# Shaping a nanobody against toxin Y4kP

The target was toxin Y4kP from Terasakiella, possibly a single domain of it. The site combined a helical surface with neighbouring strands and loops.

Target sequence: MQIIWLSSAQNDLRLIRDYIFTENPQAAKKVALRLLDKTKMLADMPEMGRSGRVNGTKELVFQDIPFIVVYQLTTEHIEVLRILHTSQKWPDEF

Starting nanobody: QVQLVESGGGLVQVGGSLRLSCVVSGSTFAMYPVGWYRQAPGKRREMVADIMMFNRTDYAGSVKGRFTISRDNAKKTSYLQMNNVKPEDTGVYYCRLRSDNSYWGQGTQVTVSS

The two are predicted to dock like this:
């Protein structure tokens, strides 16, 4: 199943990487790769995420980094909507 | 291992200013919230200020407008700028990193004198 990254999610990833980069470029790379690698698993396992807090979405949770990948399934592909920090307030809609 | 070291505490006169520092080692710092807490004798430890990723901040009502929390990711350091201090600001100030666990420093004493 094809994975499509919306511009909002691409922007979230860039902001996360850039913010961590000022502390440690290797840590920024590691976090970005961790997010990308788990998201790639959705191609084979589109239902692996939990039901999202926003209706119609699913969430990839991580045990080792404080981020959640918010996605939704269509009949033809997977749309990655956002990457949110676990301590931030969820919006009502995406 | 994660360590937090506070510094900058001491005596300050009412209406004065003081800057506290918290240096963090042994963990990725930037992606986790950092908080400052305080405890006066006979009282429970209370939140003073919190700073999250992307520098979003939150303050206790009693310090809002007088204290400013900040962070420098390159130095793995959080600062608490305390302005216009009052006697009720007296206490031990602790920094906290909220990662996989809560990690605390040993604290730094702030005493406000008239």
């Amino acid at each position: 199943m094809q994975i499509i990254w919306l511009s909002s999610a691409q922007n979230d990833l860039r902001l996360i990487r850039d913010y961590i980069f000022t502390e440690n470029p290797q840590a920024a790379k590691k976090v970005a790769l961790r997010l990308l690698d788990k998201t790639k698993m959705l191609a084979d396992m589109p239902e692996m995420g939990r039901s999202g807090r926003v209706n119609g979405t699913k969430e990839l949770v991580f045990q080792d980094i404080p981020f959640i990948v918010v996605y939704q399934l269509t009949t033809e592909h997977i749309e990655v909507l956002r990457i949110l920090h676990t301590s931030q307030k969820w919006p009502d809609e995406f | 291992q994660v360590q937090l070291v506070e510094s900058g505490g001491g005596l300050v006169q009412v209406g004065g200013s003081l800057r506290l520092s918290c240096v963090v080692s042994g963990s990725t710092f930037a992606m986790y919230p950092v908080g400052w807490y305080r405890q006066a004798p006979g009282k429970r430890r209370e939140m003073v200020a919190d700073i999250m990723m992307f520098n979003r901040t939150d303050y206790a009502g009693s310090v809002k407008g007088r204290f400013t929390i900040s962070r420098d990711n390159a130095k793995k350091t959080s600062y608490l700028q305390m302005n216009n201090v009052k006697p009720e600001d007296t206490g031990v100030y602790y920094c906290r990193l909220r990662s996989d666990n809560s990690y605390w420093g040993q604290g730094t004493q702030v005493t406000v004198s008239s």

Numbering runs sequentially along each chain rather than following an antibody scheme. Every structure and binding outcome here was computed, not measured.

At the start, the binder's CDR1 lay against target Tyr19, Ile20, Glu23, Val31, Pro66, Phe67 and His85. CDR2 shared part of that surface and extended to Leu15, Ile16 and Gln88, while framework Asn73 and Lys76 met target Tyr19 and Glu23, respectively.

## The CDR1 and CDR2 face

In trial 1, the binder with Met31Phe + Phe54Ser was predicted to underperform the starting design by far. Met31 had nestled among target Ile20, Val31, Pro66 and Phe67, and Phe54 had covered Leu15, Ile16 and Tyr19. The variant could not be placed reliably. A rigid ring may have crowded the first patch, or serine left the second bare.

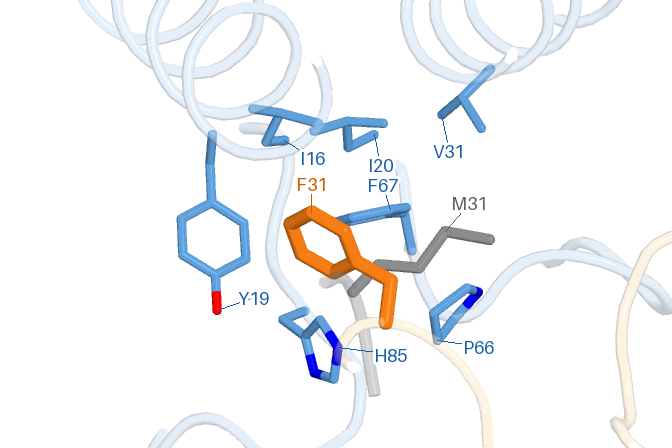
Met31Phe near target Ile20, Val31, Pro66 and Phe67, with the old side chain gray, the new one orange and target residues blue. Here and below, any dashes link polar atoms that lie close in one sampled model; the text follows the consensus of the predictions, so the two can differ.

Trial 2, Phe54Ile + Asn55Phe, was expected to bind far worse. Ile54 only grazed target Leu15 and Tyr19, and Phe55 offered nothing in place of the asparagine's hydrogen bond to Tyr19. Binder Met52 gained contact with Ser87 and Gln88, but Met31 lost Val31 and Phe67, suggesting that the disturbance spread to CDR1.

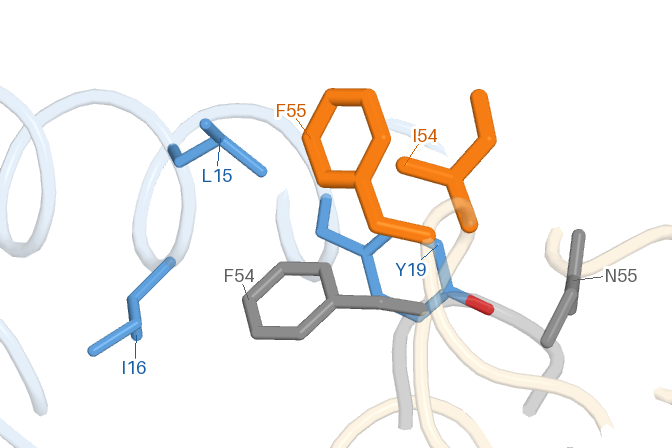
Phe54Ile + Asn55Phe beside target Leu15, Ile16 and Tyr19.

For Thr28Arg + Phe29Gly in trial 3, the computed call was strongly unfavorable. Thr28 had brushed target Glu23 and Ala27, and the Phe29 backbone had hydrogen-bonded to Glu23. No dependable complex emerged. Glycine can make that bond too, but its flexibility may have unsettled the loop; the two substitutions were not separated.

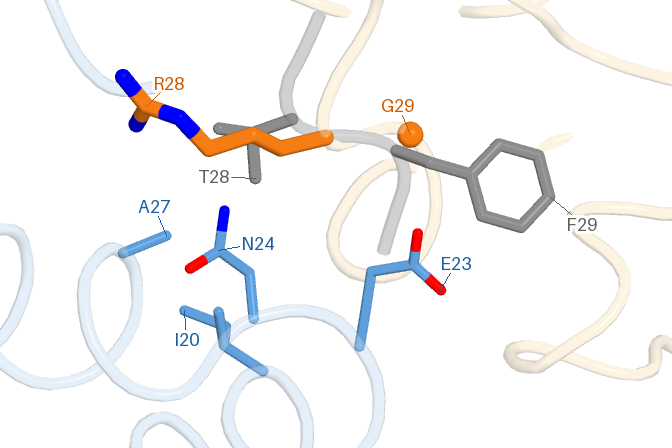
Thr28Arg + Phe29Gly near target Ile20, Glu23, Asn24 and Ala27.

Trial 4, Thr28Asn + Met52Tyr, came out as affinity-enhancing in the prediction. Asn28 stayed as marginal as threonine, whereas Tyr52 settled against target Ser87, which methionine had only skimmed. The broad ring is a plausible source of the gain, though it was not tested alone. This pair became the current lead.

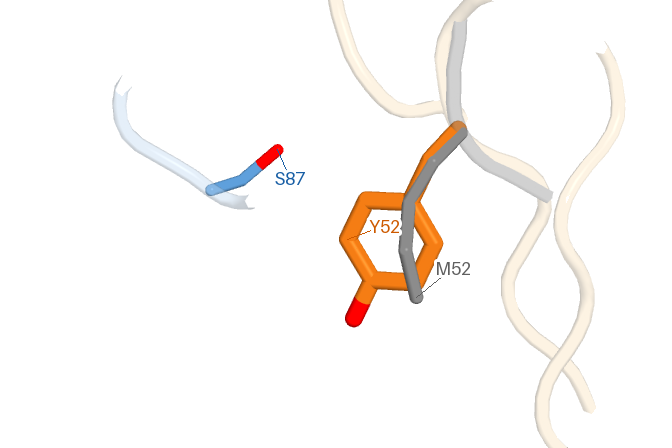
Met52Tyr beside target Ser87.

With Phe54Trp + Arg56Tyr in trial 5, modelled binding worsened sharply. In the current lead, Phe54 lay on the target helix and Arg56 donated a hydrogen bond to the backbone of target Ser87. The variant had no trustworthy placement. Tryptophan may have been too bulky, and tyrosine may not have replaced arginine's long, flexible donor.

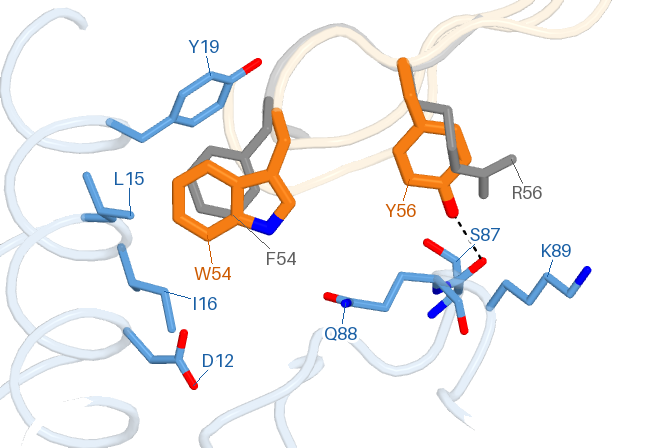
Phe54Trp + Arg56Tyr near target Leu15, Ile16, Tyr19, Ser87 and Gln88.

In trial 6, grafting Phe29Lys onto the current lead greatly loosened its predicted grip, and the binding mode became uncertain. Phe29 had engaged target Glu23 through its backbone, so the contacts do not explain this. I suspect the ring supported CDR1 from within, a job ill suited to a charged side chain.

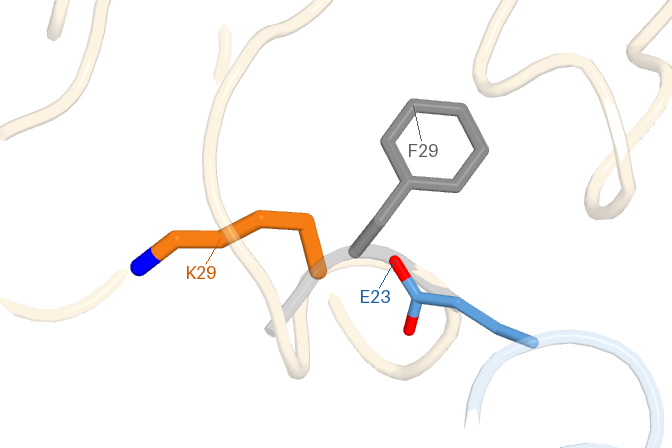
Phe29Lys near target Glu23.

The binder with Met31Leu, trial 7, was predicted to fall far short of the current lead. Leucine kept target Ile20, Pro66 and Phe67, plus the backbone hydrogen bond to His85, but missed Val31. Binder Met53 also lost target Ile16. Hydrophobicity alone was apparently insufficient: this pocket seemed to need methionine's unbranched reach.

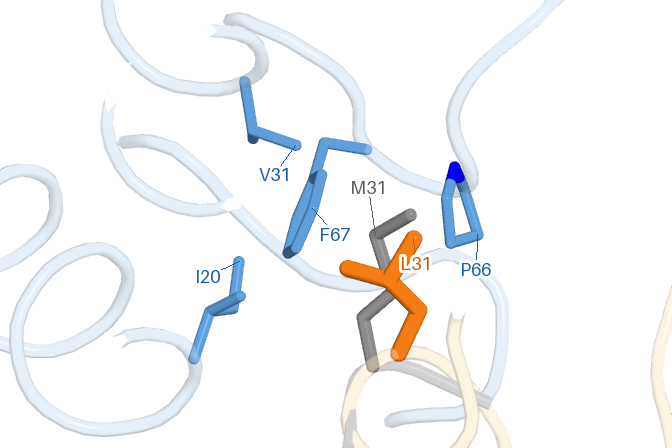
Met31Leu among target Ile20, Val31, Pro66 and Phe67.

## CDR2 and the Tyr19 surface

Trial 8, Tyr52Lys + Asn55Leu, was expected to bind worse. Lys52 still lay against target Ser87, but Leu55 gave up the hydrogen bond to Tyr19 and scarcely reached it. New bonds to Tyr19 from Asn73 and the Phe54 backbone apparently did not compensate, and Asn73 lost contact with target Glu23.

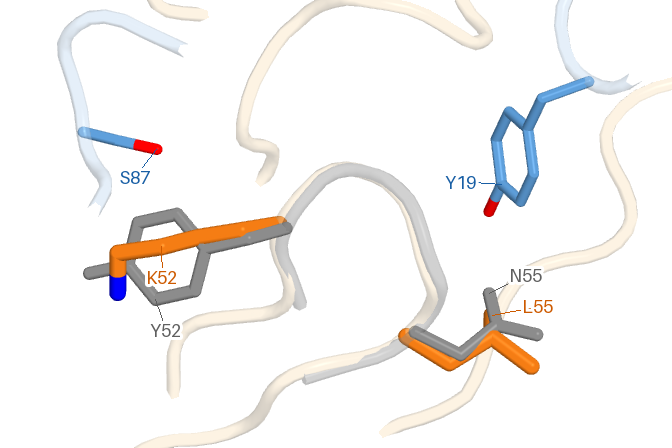
Tyr52Lys + Asn55Leu beside target Tyr19 and Ser87.

The computed call on Phe54Ile + Asn55Leu in trial 9 was heavily unfavorable. The pair removed both the ring covering target Leu15, Ile16 and Tyr19 and the amide bonded to Tyr19, and no credible arrangement was found. Two branched aliphatic residues probably supplied neither the flat surface nor the polar partner.

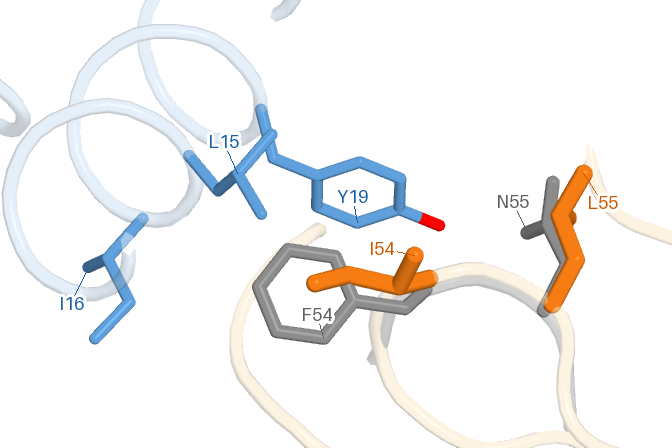
Phe54Ile + Asn55Leu near target Leu15, Ile16 and Tyr19.

Trial 10, Met53Glu, lowered predicted affinity drastically. Met53 had reached into the middle of the site, among target Ile16, Tyr19, Ile20, Phe67 and His85. With glutamate the binder's position was unresolved, likely because burying a carboxylate in such a nonpolar hollow is costly.

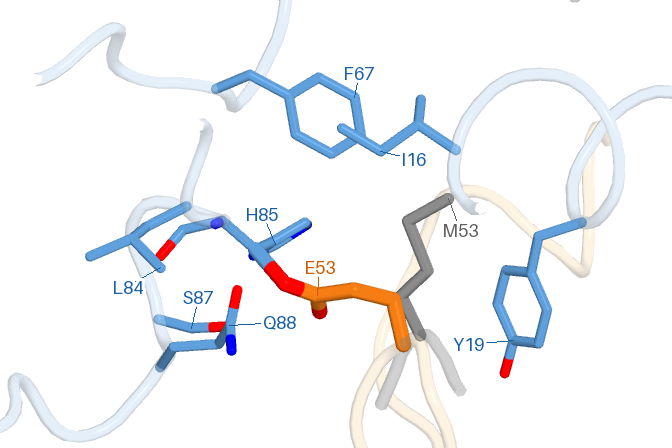
Met53Glu near target Ile16, Tyr19, Phe67 and His85.

With Asn55Asp + Asp100Lys in trial 11, modelled binding improved. Asp55 kept the hydrogen bond to target Tyr19 and also rested against that residue; a carboxylate is a good acceptor for a phenolic hydroxyl. Position 100, in CDR3, made no lasting contact before or after, although its charge reversal could have contributed indirectly. Both substitutions joined the current lead.

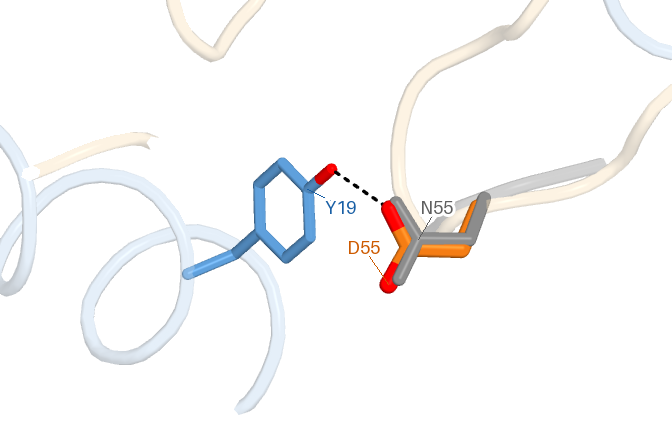
Asn55Asp beside target Tyr19.

Adding Phe29Tyr + Phe54Leu in trial 12 weakened the predicted grip. Tyr29 preserved the backbone bond to target Glu23, while Leu54 held Leu15 and Tyr19 but lost Ile16, perhaps being too small to span the patch. Elsewhere, binder Asn28 and Asn73 gained hydrogen bonds, but Met53 lost target Ile20, Arg56 its bond to Ser87, and Lys76 its salt bridge with Glu23.

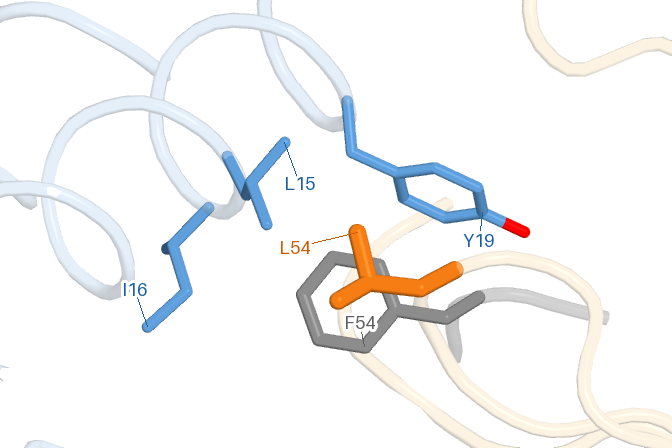
Phe54Leu beside target Leu15, Ile16 and Tyr19.

## The Glu23 edge and adjoining loops

In trial 13, the binder with Asn28Arg was predicted to outbind the current lead, and replaced it. Where asparagine had made only glancing contact, arginine formed a salt bridge with target Glu23 and lay along Asn24 and Ala27. Binder Lys76 relinquished Glu23, while framework Asn73 gained hydrogen bonds to target Tyr19 and Thr22, and Ala74 a backbone-to-backbone bond with Thr22. In hindsight, this pointed to Phe29Gly as the likelier problem in trial 3.

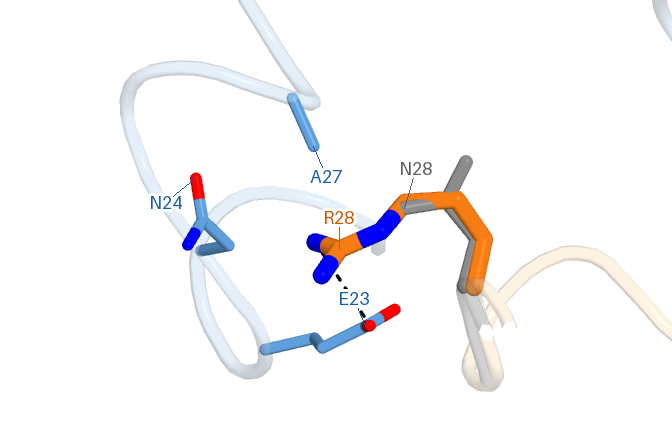
Asn28Arg beside target Glu23, Asn24 and Ala27.

Trial 14, Arg28Ile, was expected to bind less well. Isoleucine retained target Asn24 and Ala27 but could not form the salt bridge. Binder Lys76 returned to Glu23 and Ala30 picked up Ile20, yet the new Asn73 and Ala74 hydrogen bonds vanished. Arginine's value therefore seemed to include how it let the framework sit.

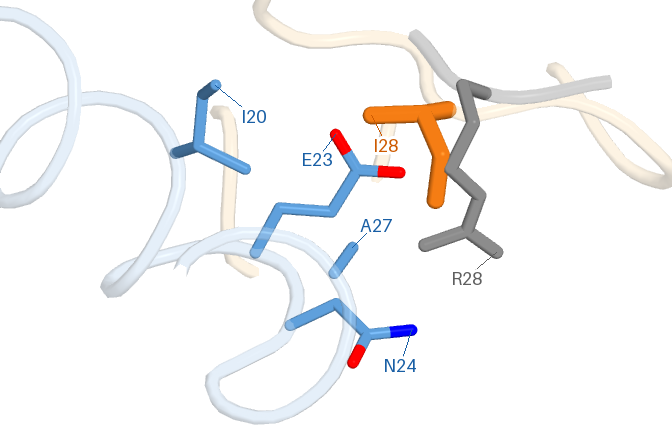
Arg28Ile near target Ile20, Glu23, Asn24 and Ala27.

For Asp55Trp in trial 15, the computed verdict was very unfavorable. The indole leaned on target Tyr19 without aspartate's hydrogen bond, while binder Asn73 lost its packing with Tyr19 and Arg28 lost Asn24. Extra bulk appeared a poor substitute for a compact acceptor.

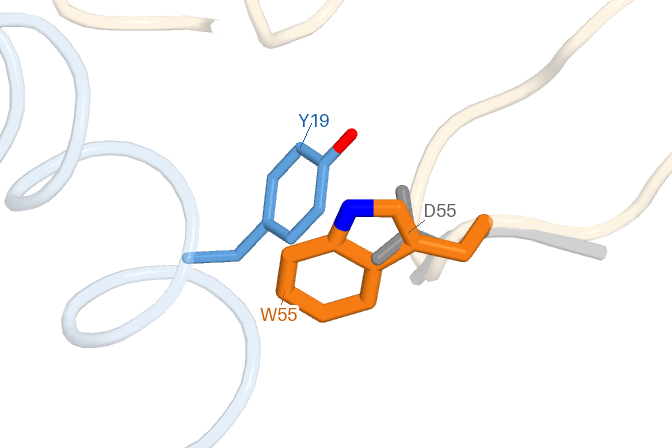
Asp55Trp beside target Tyr19.

Trial 16, Arg28Ile + Arg98Glu, was modelled as strongly affinity-lowering. Ile28 now held only target Ala27; again Lys76 took over Glu23 and the Asn73 and Ala74 bonds disappeared. In CDR3, Arg98 had lightly brushed target Ser87, and glutamate made no persistent contact. The fall exceeded that of Arg28Ile alone, implicating the charge reversal, though so faint a contact hardly explains it.

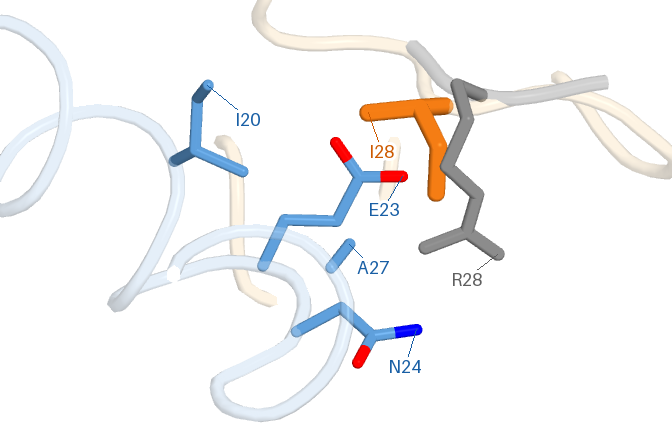
Arg28Ile near target Ile20, Glu23, Asn24 and Ala27.

With Met53Val in trial 17, predicted binding worsened. Valine kept target Tyr19 and His85 but fell short of Ile16, Ile20 and Phe67, and binder Asn73 lost its hydrogen bond to Tyr19. A short nonpolar residue was tolerated better than glutamate had been, but presumably left the hollow underfilled.

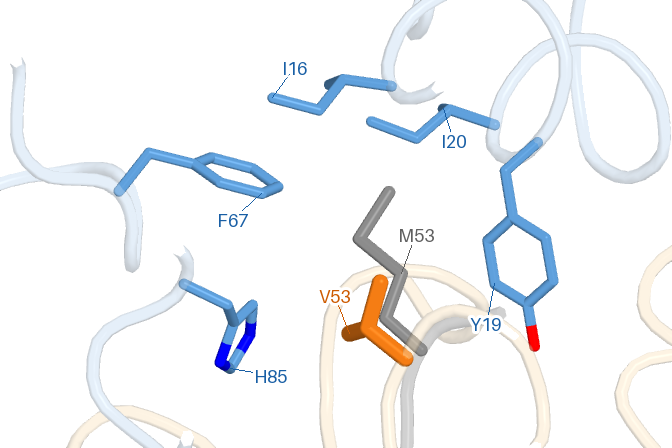
Met53Val among target Ile16, Tyr19, Ile20, Phe67 and His85.

In trial 18, grafting on Tyr52Asp + Asp55Gly severely loosened the modelled grip. Neither new residue held the target, so the contact with Ser87 and the hydrogen bond to Tyr19 both went. The binder shifted, with Ala30 and Met53 losing target Tyr19 and Met31 losing Val31. The replaced residues had probably helped seat the hydrophobic centre.

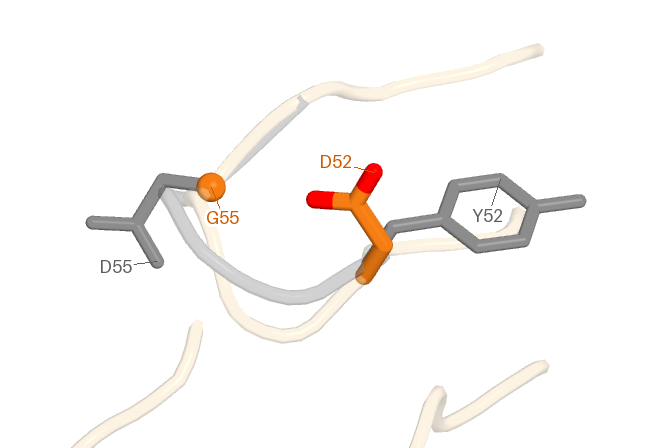
Tyr52Asp + Asp55Gly, with the earlier binder superposed on the new pose and no target residue near enough to draw.

## The whole interface

The best design came from trial 13 and differed from the start by Thr28Arg + Met52Tyr + Asn55Asp + Asp100Lys. It was predicted to bind far better than the starting nanobody, with a confidently modelled interface.

Final sequence: QVQLVESGGGLVQVGGSLRLSCVVSGSRFAMYPVGWYRQAPGKRREMVADIYMFDRTDYAGSVKGRFTISRDNAKKTSYLQMNNVKPEDTGVYYCRLRSKNSYWGQGTQVTVSS

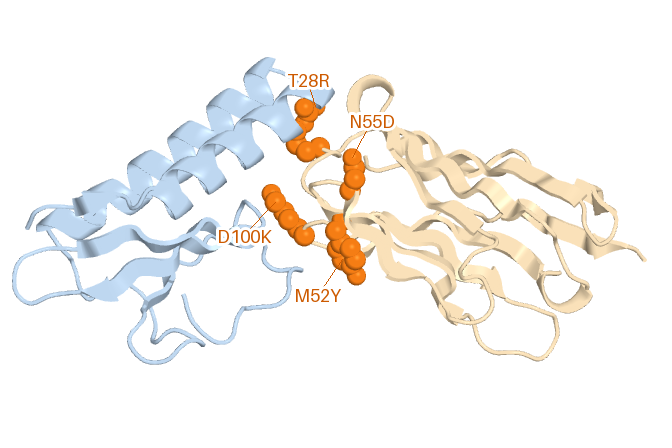
The final complex, with the target pale blue, the binder pale orange and side chains that differ from the start as orange spheres.

For this target, the predictions favor a closely fitted hydrophobic centre. Long, flexible methionines at binder positions 31 and 53 filled the surface formed by target Ile16, Ile20, Val31, Pro66 and Phe67. Phenylalanine at 54 covered Leu15, Ile16 and Tyr19; every variant replacing it fared worse, though each carried another substitution. Phe29 also seems worth keeping, probably to support the backbone that meets target Glu23.

Around that centre, the predictions favor specific polar partners: arginine at 28 for target Glu23, a small acceptor such as aspartate at 55 for Tyr19, and framework Asn73 and Ala74 bonded to the helix. Tyrosine at 52 appears to suit Ser87, though it was never isolated, and the role of Lys100 remains unclear. They argue against branched replacements for the methionines, charge at 29 or 53, bulky hydrophobes at 55 and, more tentatively, an acid at 98.